Mutating a minibinder against UPF0102 protein ENK61_08870

A tryptophan on a helix rich in aromatic residues was the landmark of this site on UPF0102 protein ENK61_08870, from Pseudomonadota. A 65-residue minibinder was modelled against it and mutated in rounds, each variant being compared with the parent, the best design up to that point. All structures and binding effects here were calculated, and only experiments could confirm them.

Target sequence: MSRLPKNTRQQAERKGRWAENFAVWFLRFQLFTILARRVKTPGGEIDIVARRGDLIVFVEVKMRQQKSAMEDALSSVNKRRIIAAANYFLAANPKLFHKPLRFDVIFLAPRAWPTHLKGAFETP

Starting binder: MARRRKTPEERARERRLHEVGMKLLGKAFEIMNDKVEDDGDDPEAEEELERLEAEYDEAYDEVQQ

Co-folded model of the target and the binder:
Amino acid sequence: MSRLPKNTRQQAERKGRWAENFAVWFLRFQLFTILARRVKTPGGEIDIVARRGDLIVFVEVKMRQQKSAMEDALSSVNKRRIIAAANYFLAANPKLFHKPLRFDVIFLAPRAWPTHLKGAFETP
Amino acid sequence: MARRRKTPEERARERRLHEVGMKLLGKAFEIMNDKVEDDGDDPEAEEELERLEAEYDEAYDEVQQ
């Protein structure tokens, strides 16, 4: 059994950071205002919280080595964790409480244009 | 409620914001691809991205005026 190189974990972390950085700029060019990044809550971490007009959007960023992995990556989204984290965020930011909400996913892969799935899921 | 016509100066600021944004997005995409494909480490490109980020923020503030 071969072991992965020791720098593979650091490599994965750097790739995740750059995927999130890219997603932030991708959103800003669509005229979203970035309200927060990597928000830690008791319900989990929110990758990006953004706003466009009155709409508050919670964005999950998924990155894979190939675009062909998109369906598996999207199916792996933990909707309940993200919704729970969003509820904690809203409780800490009461001025946002009554605004419309949306949950988006941005899928990234090298050499492929991003897939921005707006309204990827809804709260029950 | 009524639409306001943009002045030439407002349009110029928006064009600059768009131009800087496209450079920034292109550089960010390049760095992401290099990190993913080659585990590339390019400090020069990362510094350029930081400069573009600052330039974008400045341009954005000018549009907000």

That tryptophan, target W18, met I31 and K35 from the binder's first helix and E46 and L49 from its second. Binder L25, F29 and M32 gathered around target F22, while binder L24, E53 and Y56 lay against target W25. Binder E37, D39 and D57 formed salt bridges with target R111, R14 and R28, respectively.

Round 1 tried L24→P/L25→M/K35→L/E53→R, and computed binding went down sharply. In the parent these positions touched the target's aromatic residues, including W18, F22 and W25, but the variant could not be placed reliably. Proline may have disrupted the first helix, although the mutations were not separated.

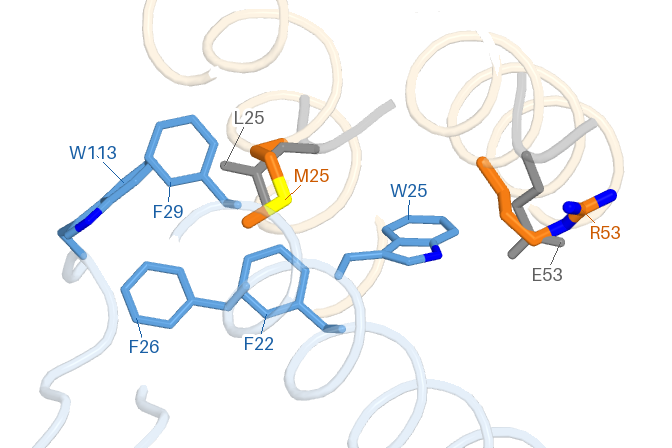
Binder L25→M and E53→R are shown near target F22, W25, F26, F29 and W113, with old side chains gray, new ones orange and target residues blue. Throughout, dashed lines are the polar contacts of just the one model drawn; a bond that most other predictions lack is treated as absent in the text.

In round 2, E37→M left computed binding about the same, and the parent was kept. Methionine still touched target P110 but gave up the packing and salt bridge with R111, which suggested that this charge pair was dispensable.

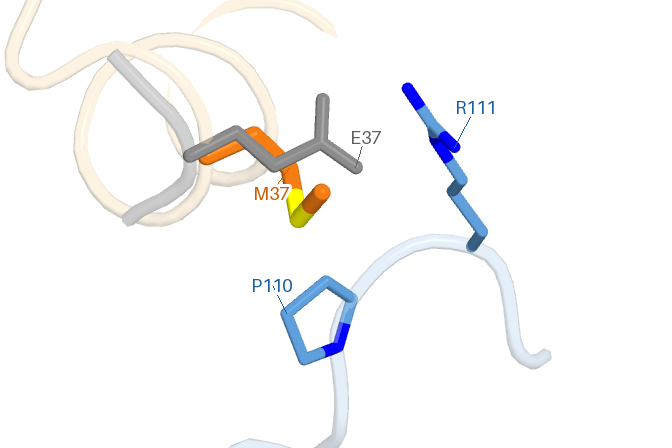
Binder E37→M is shown beside target P110 and R111.

Round 3 made L24→F, a large predicted loss. The leucine had rested on target W25, and with phenylalanine no dependable binding arrangement emerged. Both side chains are hydrophobic, so the wider, more rigid ring probably fitted the space poorly.

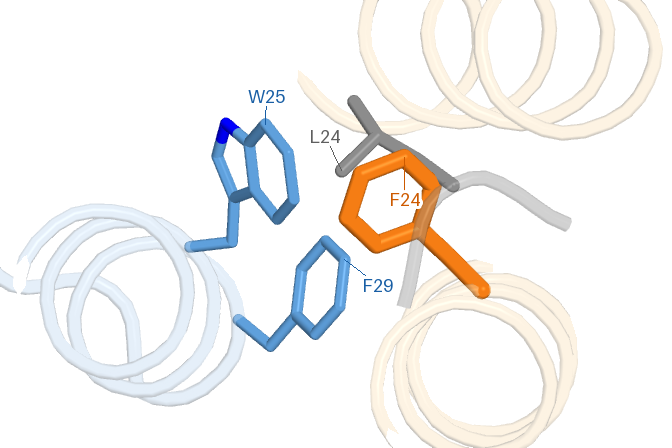
Binder L24→F is shown with target W25 and F29.

With A28→S in round 4, the design was less likely to bind, by the model. The alanine, in the first helix, had only grazed target F22, and the variant's placement was uncertain. A hydroxyl can be costly to bury without a partner, but so faint a contact explained little.

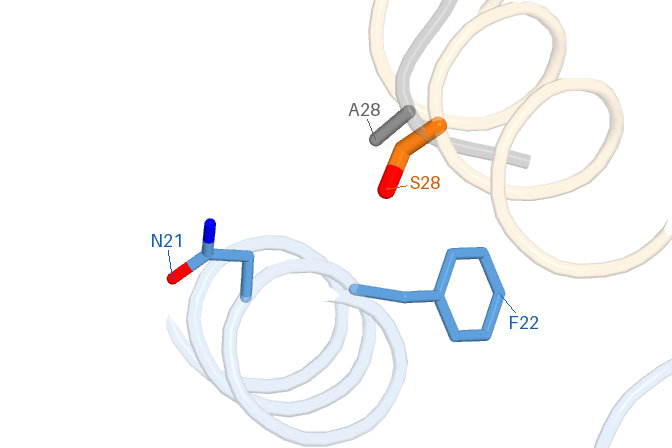
Binder A28→S is shown near target N21 and F22.

Round 5 combined L24→P/F29→V/E46→Q/E53→D, and the predicted effect was strongly negative. Binder F29 had spanned target F22, R111 and A112, while L24 and E53 met target W25 and E46 met W18. No trustworthy complex was obtained. A helix-breaking proline and the shorter reach of valine and aspartate were all plausible causes.

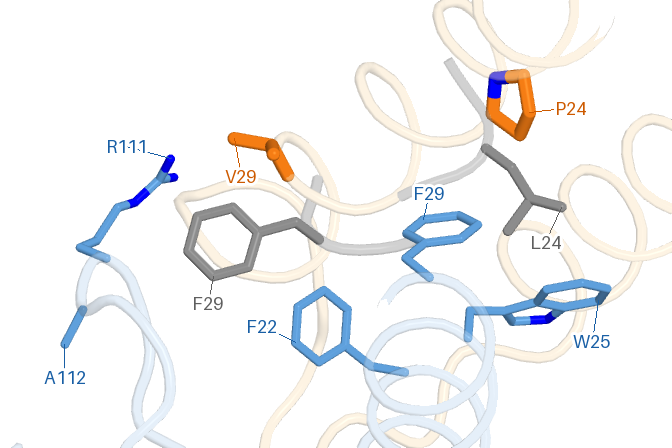
Binder F29→V and L24→P, laid onto the parent's pose, are shown with target F22, W25, F29, R111 and A112.

Round 6, M22→I/F29→V/E37→L/Y60→I, sent computed binding far down. Binder M22 and Y60 had scarcely reached target F29 and T33, whereas binder F29 and E37 both engaged the target loop around R111. Removing the phenylalanine ring was again a suspect, but the variant's position was unresolved and no mutation could be singled out.

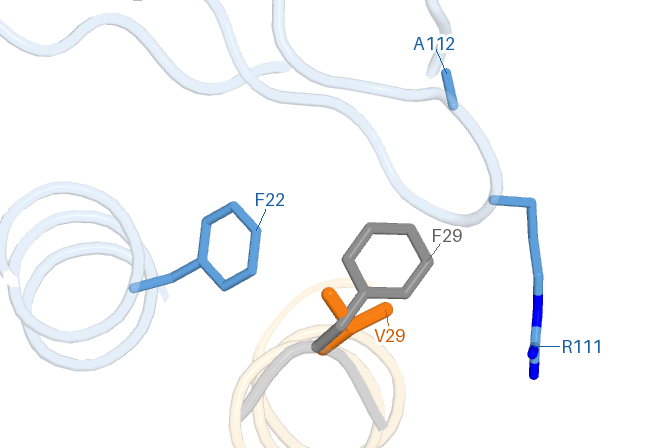
Binder F29→V, overlaid on the parent's pose, is shown with target F22, R111 and A112.

In round 7, L25→S produced a large predicted loss. This leucine in the first helix had nestled among target F22, W25, F26, F29 and W113, and without it the model found no convincing fit. Small, polar serine presumably could not cover that aromatic cluster, where a leucine shields nonpolar surface from water.

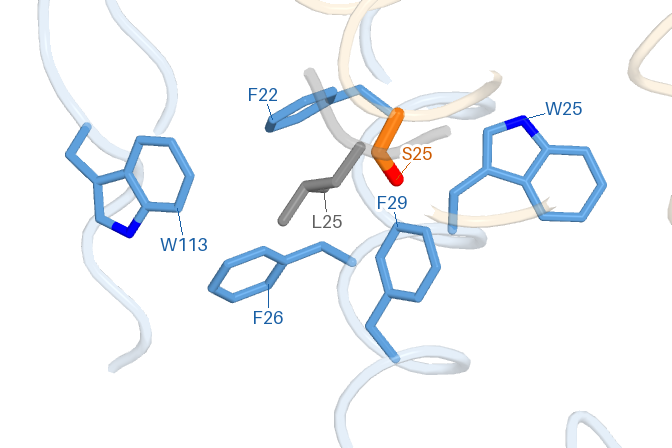
Binder L25→S is shown among target F22, W25, F26, F29 and W113.

Round 8 tested I31→Y, and the predicted effect was negative. Isoleucine had lain against target W18, while the tyrosine variant had no reliable placement. Aromatic rings can stack on tryptophan, but this position seemed better suited to a compact aliphatic side chain.

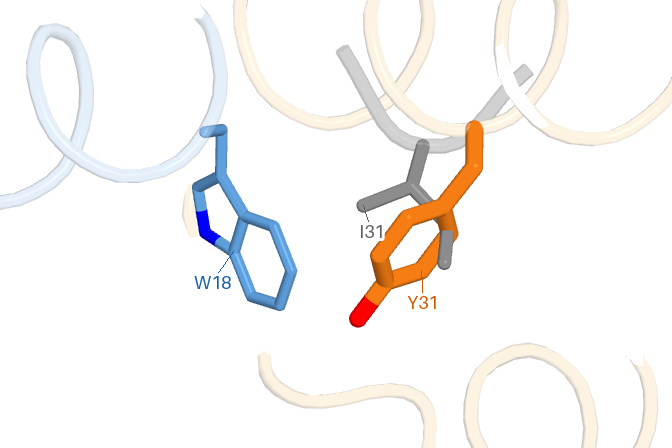
Binder I31→Y is shown next to target W18.

Round 9 introduced L24→R/F29→V/M32→F/E53→L, and computed binding went down. Binder L24 and E53 had contacted target W25, and binder F29 and M32 had shared target F22. With both patches altered at once and the resulting complex uncertain, the contribution of each mutation stayed unknown.

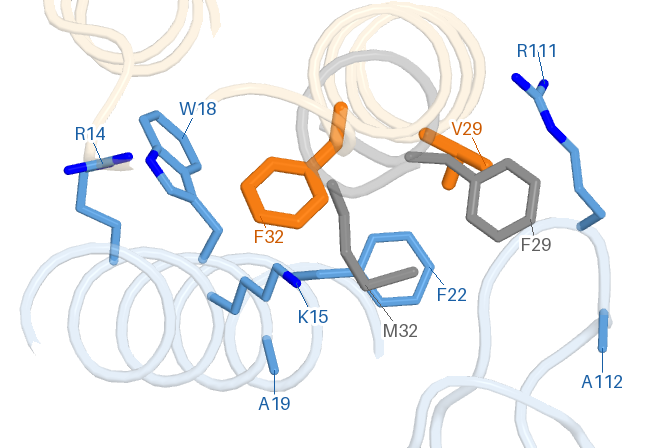
Binder M32→F and F29→V, laid onto the parent's pose, are shown with target R14, K15, W18, A19, F22, R111 and A112.

After M32→I/V36→I/D39→S/E46→D in round 10, the design was much less likely to bind, by the model. Binder M32 had reached target A19, F22 and L108, V36 had touched M63 and P110, D39 had paired with R14, and E46 had met W18. The new contacts could not be established, so altered packing and the removed charge both remained possible reasons.

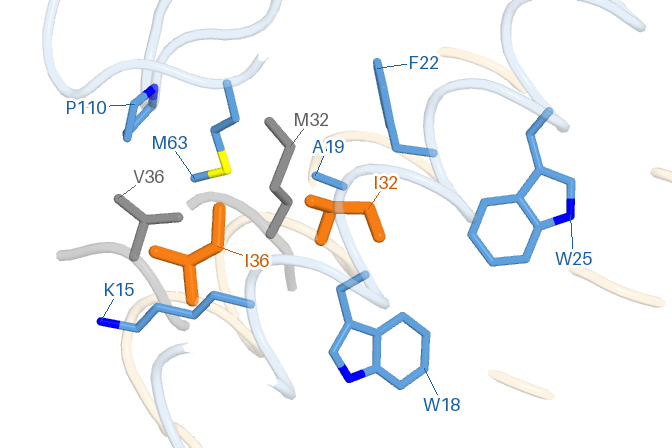
Binder V36→I and M32→I are shown with target K15, W18, A19, F22, W25, M63 and P110.

Round 11 made D57→F, a predicted loss. The aspartate in the second helix had formed a salt bridge with target R28, which phenylalanine cannot do. That may have been the cost, though the variant gave no clear structure to check. The starting design was still the parent.

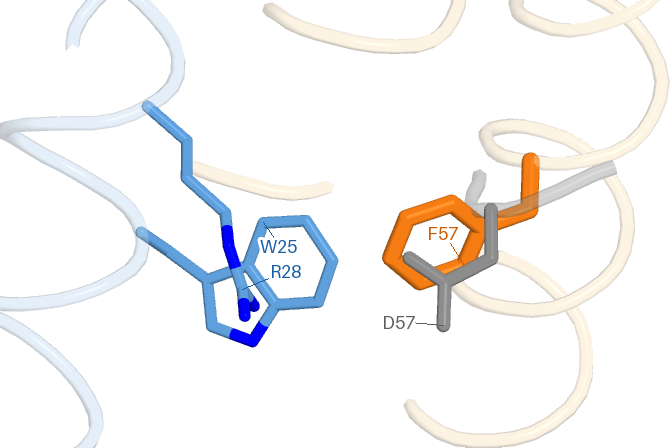
Binder D57→F is shown near target W25 and R28.

Round 12 made M32→F, a large predicted gain. Phenylalanine kept methionine's contacts with target A19, F22 and L108 and added M63 and A109. The ring appeared to fill a hydrophobic recess between the target's helix and strands more completely. This variant became the parent. The same mutation had been part of the losing set in round 9, showing how a combination can hide a useful change.

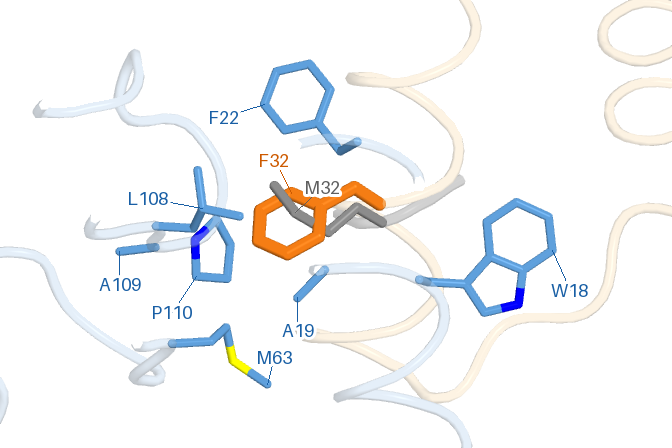
Binder M32→F is shown with target W18, A19, F22, M63, L108, A109 and P110.

Round 13 combined H18→Y/A28→S/D39→G/L49→Y, and computed binding went up. Binder Y49 kept leucine's contact with target W18, extended to N21 and W25, and hydrogen-bonded to W25, as a ring tipped with a hydroxyl can. Binder S28 touched target N21 as well as F22, and binder Y18 stayed against target F29. Meanwhile, glycine in the binder's loop gave up the salt bridge to target R14, V36 lost target K15 and M63, and Y56 lost a hydrogen bond to the backbone of target R28.

Y49 offered an attractive explanation, but it was never isolated. Serine at 28, unfavorable alone in round 4, may have suited its new neighbors or simply been outweighed. The whole set was carried forward.

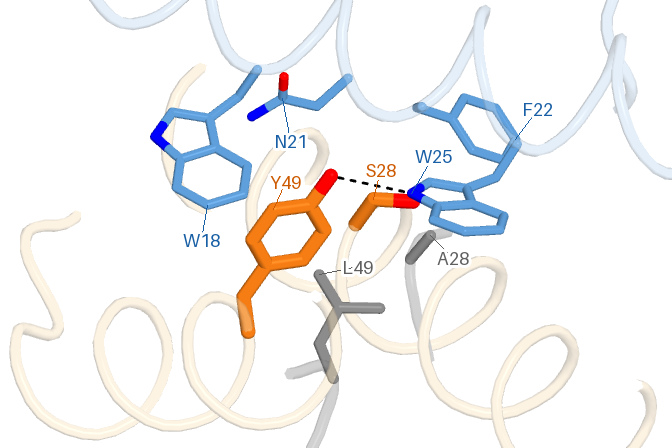
Binder A28→S and L49→Y are shown with target W18, N21, F22 and W25.

In round 14, I31→E had a negative predicted effect and was dropped. Glutamate still touched target W18, and new contacts appeared elsewhere with target R14, K15 and R17, while binder E37 lost its packing against P110 and R111. Together with the tyrosine result, this suggested that the tryptophan favored a compact, nonpolar partner at position 31.

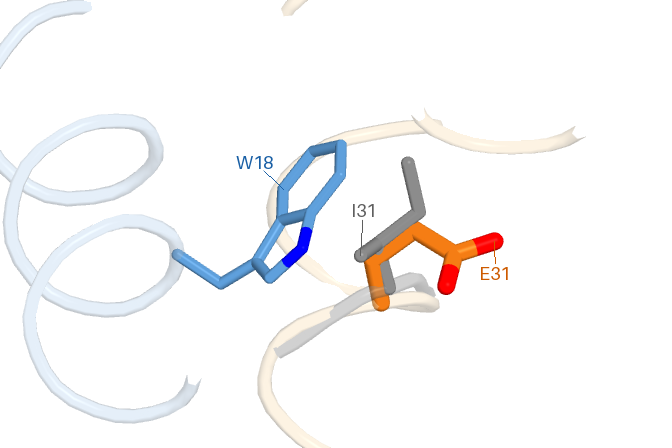
Binder I31→E is shown beside target W18.

Round 15 tried M22→A, with essentially no change in computed binding. Alanine still reached target F29, and binder L25 picked up target F26, so the rest of the methionine apparently added little. The parent kept M22.

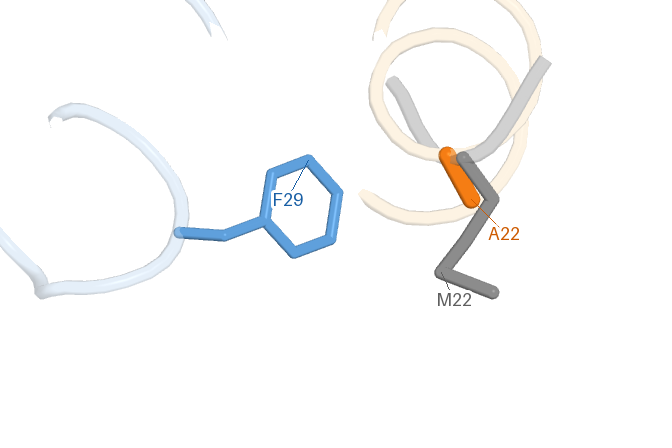
Binder M22→A is shown next to target F29.

With G21→I in round 16, the design was more likely to bind, by the model. Glycine had only brushed target W25 and F29, whereas isoleucine settled against both and against R28. It probably filled a gap, and replacing flexible glycine may also have steadied the first helix. Elsewhere, binder Y18 reached target L31, L25 reached F26 and Y56 hydrogen-bonded to R28, while S28 lost target N21. This variant became the parent.

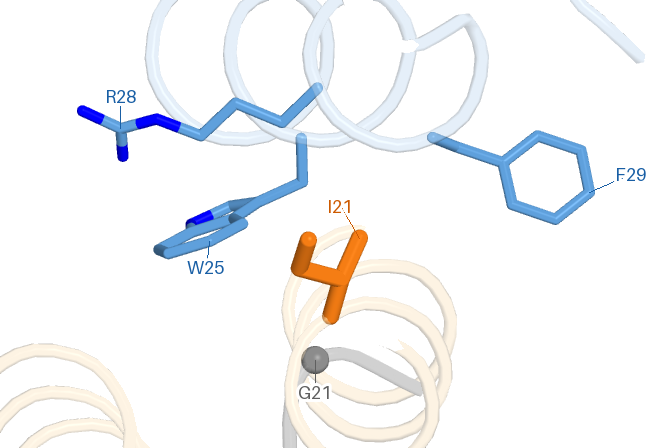
Binder G21→I is shown with target W25, R28 and F29.

Round 17, Y56→L, brought computed binding down, so tyrosine stayed. Leucine held on to target W25 but lost both the packing and the hydrogen bond with R28, and binder Y49 no longer packed against W25. Tyrosine's length and hydroxyl seemed to supply something that hydrophobicity alone could not.

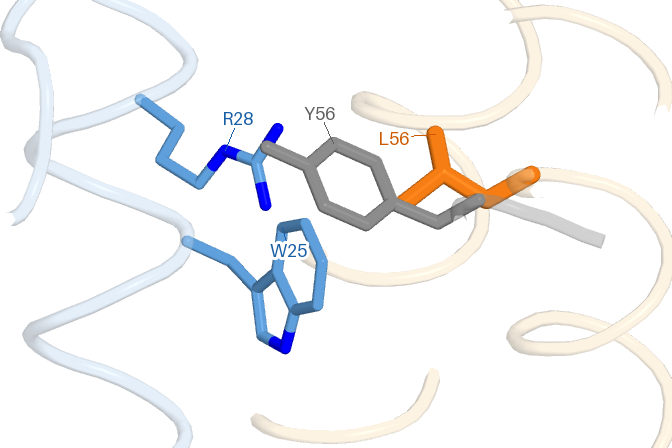
Binder Y56→L is shown near target W25 and R28.

In round 18, K35→E had a neutral predicted effect. The lysine had sat close to the positive charge of target R14. Glutamate turned that into a salt bridge, kept target W18 and added K15, and binder E46 also paired with R14. The better-looking contacts did not explain the flat result, although exposed charge pairs often gain little in competition with water. The parent was retained.

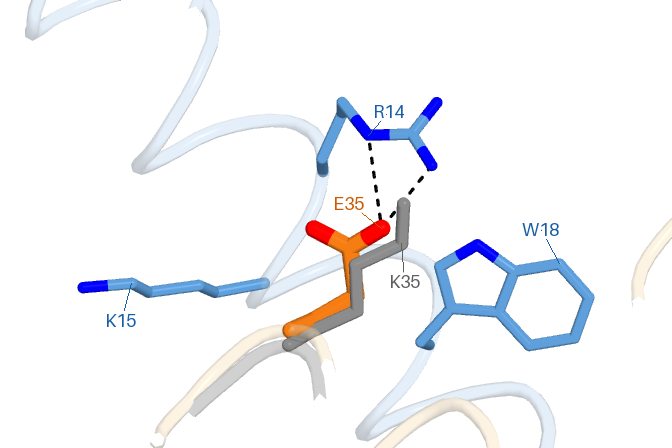
Binder K35→E is shown with target R14, K15 and W18.

Round 19 tested E53→A, and computed binding held roughly level. The glutamate had hydrogen-bonded to target W25 in the starting design but hardly met it in this parent, and alanine made no lasting contact. There was apparently little left to lose, and the mutation was not adopted.

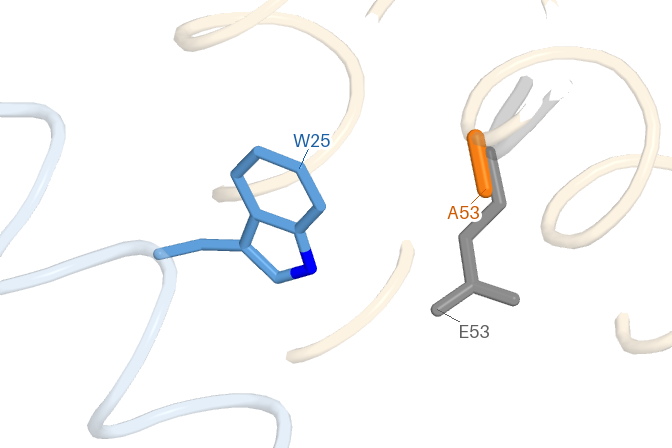
Binder E53→A is shown beside target W25.

The best design overall came from round 16 and carried H18→Y/G21→I/A28→S/M32→F/D39→G/L49→Y. It represented a large predicted gain over the start, and its interface was modelled with confidence.

Final binder: MARRRKTPEERARERRLYEVIMKLLGKSFEIFNDKVEDGGDDPEAEEEYERLEAEYDEAYDEVQQ

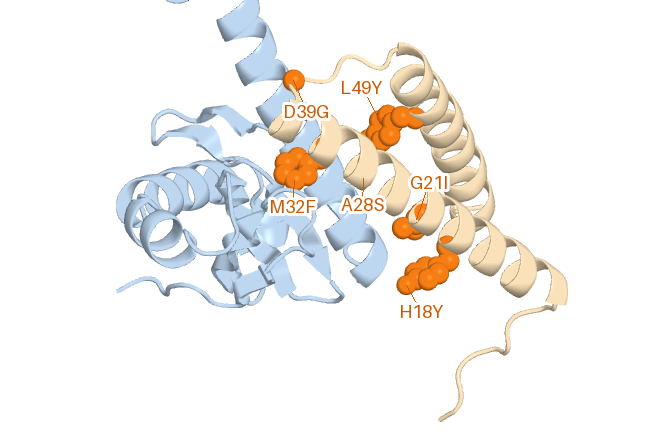
The whole final complex is shown with the target pale blue, the binder pale orange and the side chains that differ from the start as orange spheres.

The predictions favored a binder that covered the target's aromatic helix with closely fitted hydrophobic side chains. On the binder's first helix, that meant phenylalanine at 32 reaching target M63 and L108, isoleucine at 21 against target W25 and F29, leucine at 25 in the aromatic cluster, and aliphatic residues at 24 and 31 against target W25 and W18. On the second helix, they favored tyrosine at 56 and, as tested in the starting design, aspartate at 57, each offering target R28 a polar partner. Binder F29 and Y49 also looked useful, though both were varied only in combinations.

The changes to avoid, by the same predictions, were larger rings at binder positions 24 and 31, a small polar residue at 25, a negative charge at 31, and purely hydrophobic replacements at 56 and 57. Proline in the first helix appeared only in heavily losing combinations. Positions 22, 35, 37 and 53 tolerated the single mutations tried, and filling space beside the target's hydrophobic residues did more for computed binding than adding salt bridges.